The starting design is an 89-residue minibinder modelled against a strand and the neighbouring helices of the bacterial toxin RelG.

Target: MEVTYRFLVPEPVARKIAAYDKSVRKMLEKYIQKHLVDAEDPRVFGKALKYQHIGLWRYRVGDYRLLVEINDHQLVIIAVDFAHRSEIYK

Starting binder: MIKEVEAEVKVDGEIKKVKVVYDTDTDKVDIYVNGKKVKAKLIVPEKPGVRIYLIEVETKKGKPYLWLNLDIDKNNNIDPPGQLFYYLR

In silico complex, binder last:
């Protein structure tokens, strides 16, 4: 498999991530580096959401959740949100 | 005073050596990728805390814009960059 995905972060999401404590930011960076950067199969560690959130994928990062869209045509993973499990899906 | 950190990060399947040079007297940051200084725009100007720089990096796929997070503590110490993310406006 030679096909890999880029991981894209929109400016609003990047700003939200920057507002978290350093330990949370570093945990997310390590997770993304290990599992999502240049991924060949971005879905292997994720969970597809259903119903009103169909089309989104969720990754567990400690007590936080990373929501993404996956575009197979353009080979990109787009961060949609990153929040504590109690606050996600707003 | 000049503070420097270096790290290796992965961009478009390529390993990039990133160096950040921070002048604590002028508050200037210079960013180098594989030894070449890159254009950098400060987007989030936190100090102490995290700054976010938008940088233009050459890869086999062109010159994408990427986020670089720079953590600066209250004593003006900086951490090596951990990973670059592709920017989407």
């Amino acid at each position: 498999m030679e096909v890999t995905y880029r991981f894209l972060v929109p400016e609003p999401v990047a700003r939200k991530i920057a507002a978290y404590d350093k330990s949370v930011r570093k945990m997310l960076e390590k997770y993304i580096q290990k599992h999502l950067v240049d991924a060949e199969d971005p879905r292997v560690f994720g969970k597809a959401l259903k119903y009103q959130h169909i089309g989104l994928w969720r990754y567990r990062v400690g007590d936080y959740r990373l929501l993404v869209e996956i575009n197979d045509h353009q080979l990109v993973i787009i961060a949609v949100d990153f929040a504590h499990r109690s606050e996600i899906y707003k | 005073m000049i503070k420097e950190v270096e790290a290796e990060v992965k961009v478009d399947g390529e390993i990039k050596k990133v160096k950040v040079v921070y002048d604590t007297d002028t508050d200037k940051v210079d960013i180098y990728v594989n030894g070449k200084k890159v254009k950098a725009k400060l987007i989030v100007p936190e100090k102490p805390g995290v700054r976010i720089y938008l940088i233009e990096v050459e890869t086999k796929k062109g010159k994408p814009y990427l986020w670089l997070n720079l953590d600066i503590d209250k004593n003006n110490n900086i951490d090596p960059p951990g990973q670059l993310f592709y920017y989407l406006r």

Binder Tyr86 pairs backbone to backbone with target Phe7 and Val9, with binder Phe85, Leu88 and Trp67 making contacts nearby. Binder Asp12 forms a salt bridge with target Arg6, while binder Asp71 and Asp79 meet the positive charges of a target helix.

All structures and changes in binding here are computed, not measured experimentally. Each round mutates the baseline, the best binder so far.

## Round 1: Positions 27, 71 and 88

Asp27 to Asn, Asp71 to Phe and Leu88 to Arg together give much lower predicted affinity. Asp71 had salt bridges to target Arg25 and Lys26, Leu88 lay against target Leu8 and Pro10, and Asp27 had no consistent partner. The variant cannot be placed reliably, so lost charge pairing and hydrophobic contact are only plausible causes.

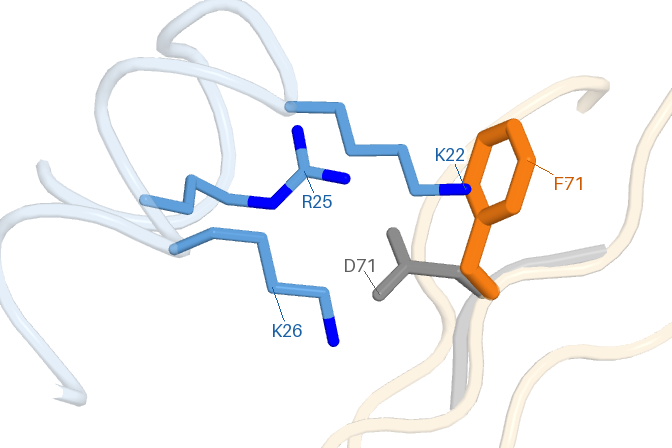
Asp71 to Phe, overlaid on the earlier pose near target Lys22, Arg25 and Lys26, with the old side chain gray, the new orange and target residues blue. Here and below, any dashes link polar atoms that lie close in one sampled model; the discussion ignores those that don't recur across predictions.

## Round 2: Position 10

Lys10 to Met makes a far poorer predicted binder. This first-strand lysine rested against target Val37 and Asp38. Its positive charge may suit that acidic neighbour, though the variant's placement is too uncertain to tell.

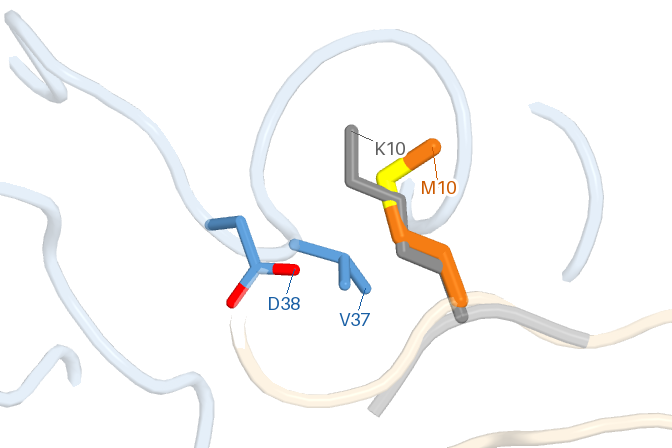
Lys10 to Met beside target Val37 and Asp38.

## Round 3: Positions 10, 52 and 85

With Lys10 to Ile, Ile52 to Arg and Phe85 to Leu, predicted affinity is lower. The mutations remove the lysine's charge, add a charge where Ile52 met target Ala18, and shrink the side chain that covered target Phe7, Val9 and Ile32. No dependable pose emerges, and their effects cannot be separated.

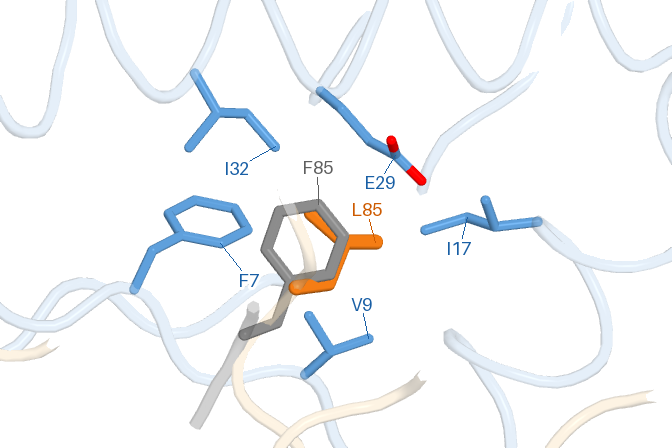
Phe85 to Leu among target Phe7, Val9, Ile17, Glu29 and Ile32.

## Round 4: Position 86

Tyr86 to Trp lowers predicted affinity. Tyrosine lay along target Arg6, Phe7 and Leu8, whereas tryptophan only grazes that strand and loses the backbone hydrogen bonds. Binder Leu88 also leaves target Leu8, suggesting that the larger ring disturbs the strand pairing.

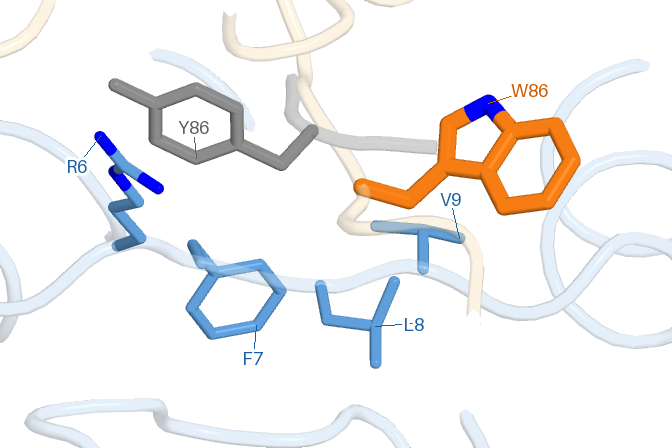
Tyr86 to Trp along target Arg6 through Val9.

## Round 5: Position 12

Predicted affinity is much lower for Asp12 to Gln. A neutral amide cannot replace this loop's salt bridge to target Arg6, which may explain why the variant has no well-defined placement.

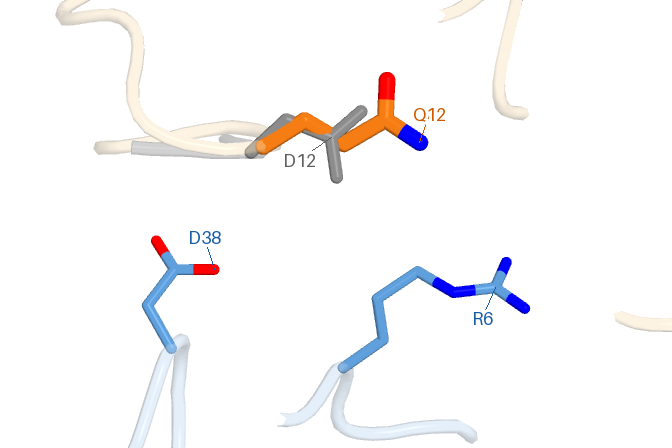
Asp12 to Gln near target Arg6 and Asp38.

## Round 6: Position 45

Pro45 to Glu yields a better predicted binder and becomes the baseline. Neither residue consistently touches the target, but binder Glu46 gains a salt bridge to target Arg15 and contact with Ala18, and binder Lys47 hydrogen-bonds to the backbone of target Ala19. Removing proline's constraint may let the loop position these neighbours better.

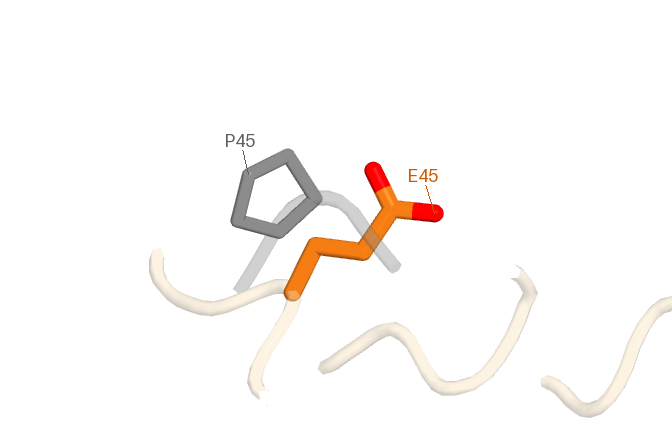
Pro45 to Glu, with no target residue close enough to draw.

## Round 7: Positions 13, 71 and 85

Combining Gly13 to Lys, Asp71 to Glu and Phe85 to Val sharply lowers predicted affinity. Gly13 had a backbone hydrogen bond to target Asp38, and lysine may restrict that loop. Glutamate keeps the charge at 71 but lengthens its reach, while valine offers less hydrophobic surface at 85. The pose is unresolved, and no single mutation can be blamed.

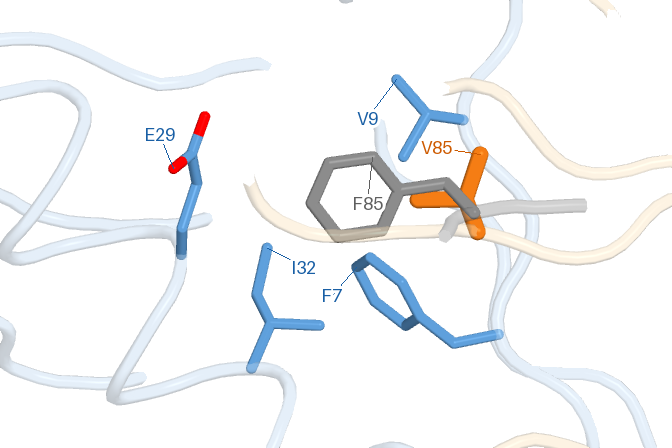
Phe85 to Val facing target Phe7, Val9, Glu29 and Ile32.

## Round 8: Position 86

Tyr86 to Arg gives a much poorer predicted binder. Arginine still contacts target Arg6 and Leu8, but loses hydrogen bonds to Arg6 and the Phe7 backbone. Its positive charge beside target Arg6 probably causes repulsion. Binder Glu46 also loses its salt bridge.

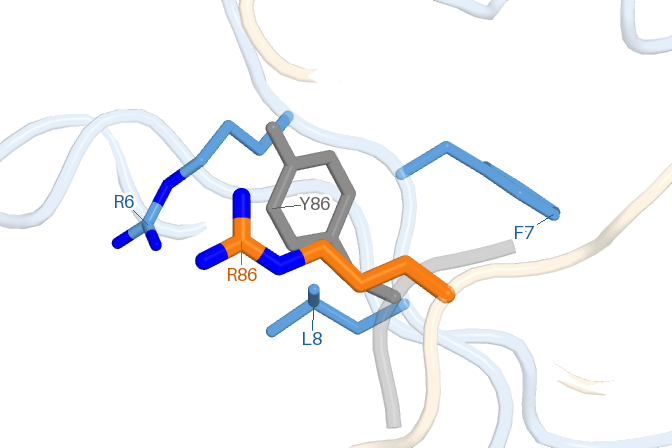
Tyr86 to Arg beside target Arg6, Phe7 and Leu8.

## Round 9: Position 12

Asp12 to Arg leaves predicted affinity far lower. Aspartate paired with target Arg6 despite sitting near the like charge of target Asp38. The variant has no trustworthy pose, but the glutamine and arginine results both suggest that the salt bridge outweighs that repulsion.

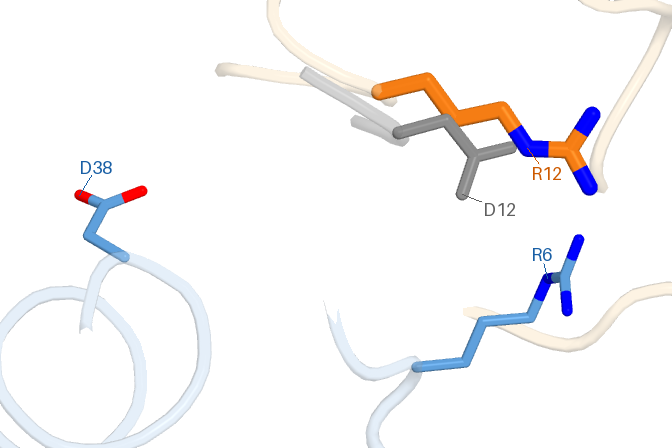
Asp12 to Arg near target Arg6 and Asp38.

## Round 10: Position 85

Phe85 to Gln produces a far poorer predicted binder. The ring contacted target Phe7, Val9, Glu29 and Ile32, while glutamine meets target Val37 instead. This isolated mutation suggests that the largely hydrophobic patch needs a nonpolar partner.

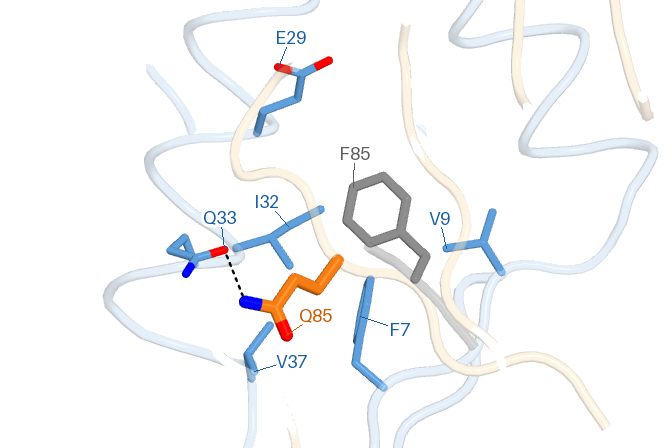
Phe85 to Gln with target Phe7, Val9, Ile32 and Val37.

## Round 11: Position 86

After Tyr86 to Val, predicted affinity is lower. Valine only brushes the target strand, losing tyrosine's hydrogen bonds, and binder Leu88 loses its backbone pairing with target Val9. Larger, smaller and charged replacements all fall short, so tyrosine's shape and hydroxyl seem well matched here.

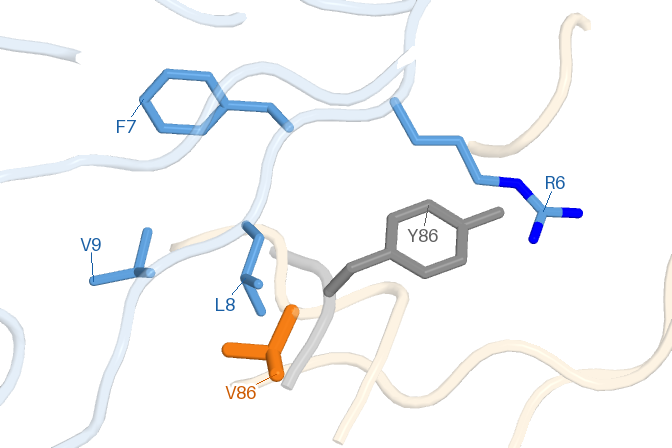
Tyr86 to Val along target Arg6 through Val9.

## Round 12: Position 44

Val44 to Pro gives higher predicted affinity and is carried forward. Valine touched target Arg15, whereas proline has no regular partner. Binder Ile52 now reaches that arginine and binder Phe85 reaches target Leu28, although contacts with target Ala18 and Asp21 are lost. Proline may steady the loop, but these mixed changes do not explain the gain.

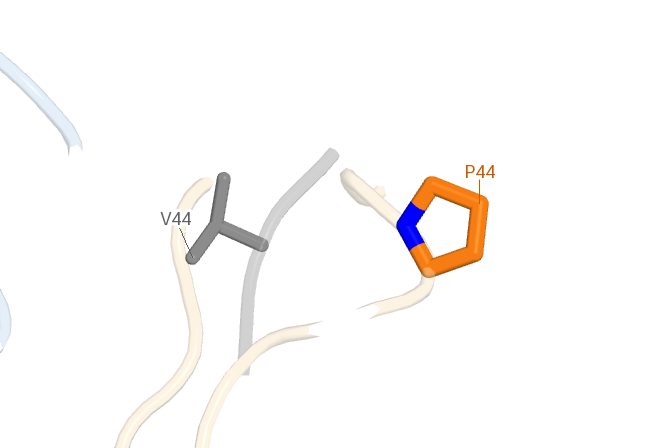
Val44 to Pro, with the old binder overlaid on the new pose and no target residue close enough to draw.

## Round 13: Position 68

Leu68 to Lys results in much lower predicted affinity. Leucine made no lasting target contact, and lysine adds a salt bridge to target Glu29. However, binder Ile52, Trp67 and Phe85 lose contact with target Arg15, Glu11 and Leu28, respectively. Leucine may support the binder's sheet in a way the new charge pair cannot make up for.

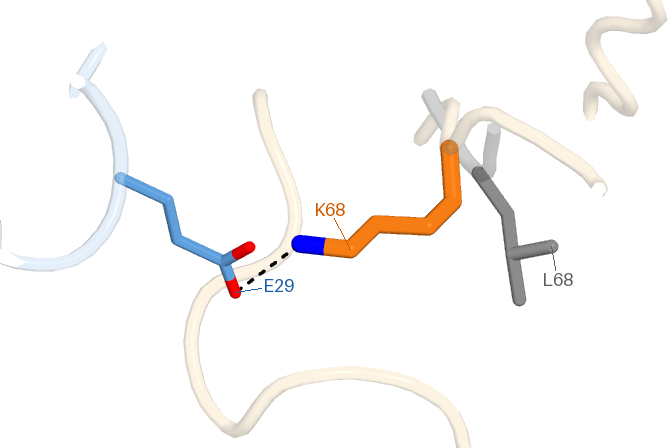
Leu68 to Lys beside target Glu29.

## Round 14: Positions 61, 67 and 83

Lys61 to Glu, Trp67 to Gln and Gln83 to Phe make a much poorer predicted binder. Position 61 stays marginal to target Arg6. Trp67 hydrogen-bonded to the backbone of target Val9 and covered Glu11 and Ala14, but glutamine only skims Ala14. Position 83 loosens its contact with target Glu29 and Gln33. Losing the tryptophan is a plausible cause, though it is not tested alone.

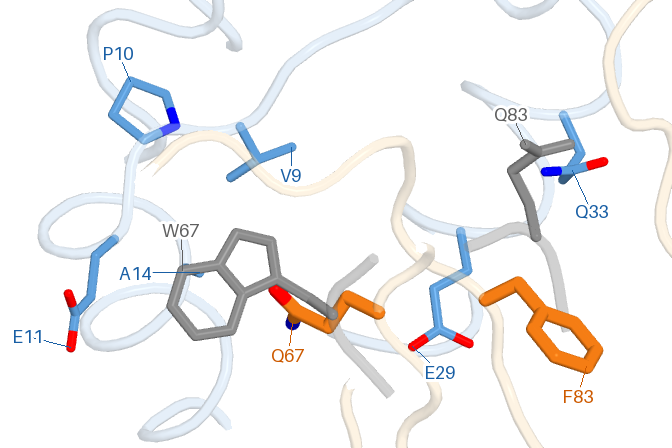
Trp67 to Gln and Gln83 to Phe with target Val9, Glu11, Ala14, Glu29 and Gln33.

## Round 15: Position 69

Asn69 to Ile leaves predicted affinity essentially unchanged, so the baseline stays. Asparagine made only glancing contact with target Ala18, Arg25 and Glu29. Isoleucine sits against the first two, but the added contact brings no clear benefit.

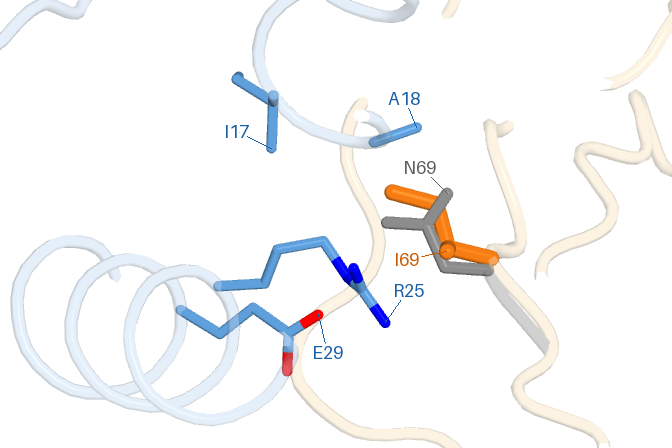
Asn69 to Ile near target Ile17, Ala18, Arg25 and Glu29.

## Round 16: Positions 52, 69 and 87

Predicted affinity is higher with Ile52 to Leu, Asn69 to Ile and Tyr87 to Ala, and all enter the baseline. Position 52 trades target Ala18 for Ala14 while keeping Arg15, and binder Ile69 covers target Ala18 and Arg25. Position 87 remains peripheral to target Val9. Binder Ile43 and Lys47 also gain contacts. Since Ile69 alone was neutral, the gain presumably needs at least one of the other mutations.

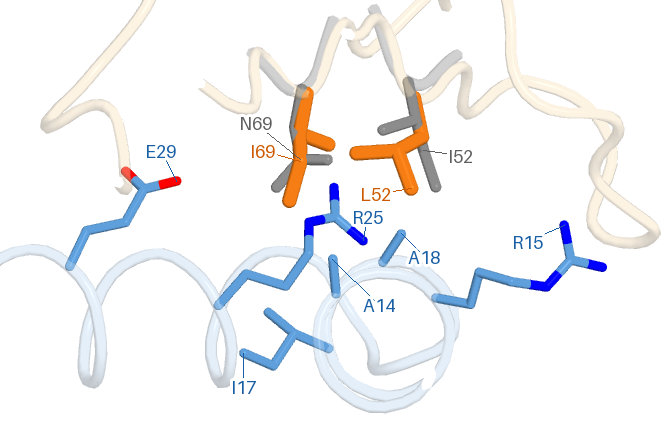
Ile52 to Leu and Asn69 to Ile with target Ala14, Arg15, Ala18 and Arg25.

## Round 17: Position 79

Asp79 to Asn gives a comparable predicted binder and is not kept. The salt bridge to target Lys22 fades to a slight contact, while binder Gln83 gains a hydrogen bond to target Gln33. The bridge may contribute little, or the new bond may offset its loss.

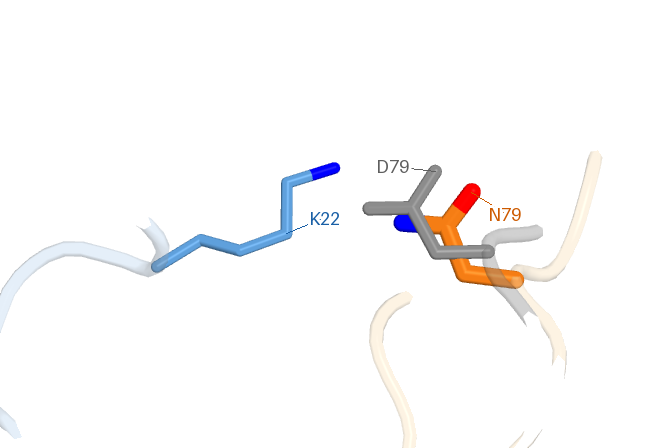
Asp79 to Asn beside target Lys22.

## What RelG wants from a binder

The best design comes from round 16 and is a far better predicted binder than the start. It carries Val44 to Pro, Pro45 to Glu, Ile52 to Leu, Asn69 to Ile and Tyr87 to Ala.

Final binder: MIKEVEAEVKVDGEIKKVKVVYDTDTDKVDIYVNGKKVKAKLIPEEKPGVRLYLIEVETKKGKPYLWLILDIDKNNNIDPPGQLFYALR

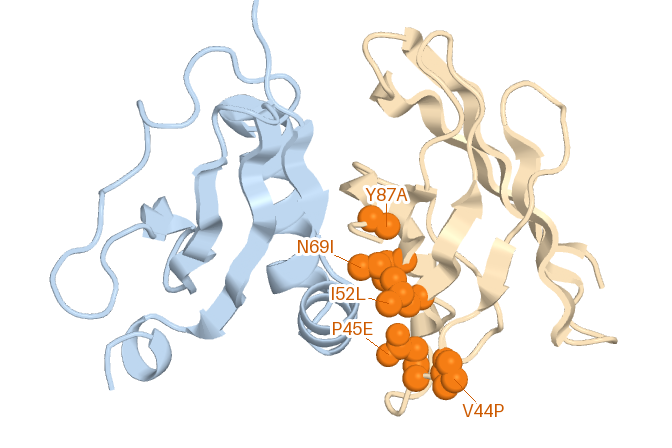
The final complex, with the target pale blue, the binder pale orange and side chains that differ from the start as orange spheres.

The predictions favor backbone pairing with the target's strand, with tyrosine at binder position 86, a large hydrophobic ring at 85 and an acid at 12 facing target Arg6. Binder Trp67, Asp71 and Leu88 also look worth keeping, though they were changed only in combinations. Against the target's helices, the favored design places aliphatic side chains at 52 and 69, while its Pro44 and Glu45 appear to help through loop shape. The charge at 79 seems dispensable.

The predictions disfavor neutralizing or reversing the charge at binder position 12, putting a polar side chain at 85 or bringing positive charge to 86. They also argue for keeping binder Lys10 and Leu68, even though neither is a main contact in the final complex.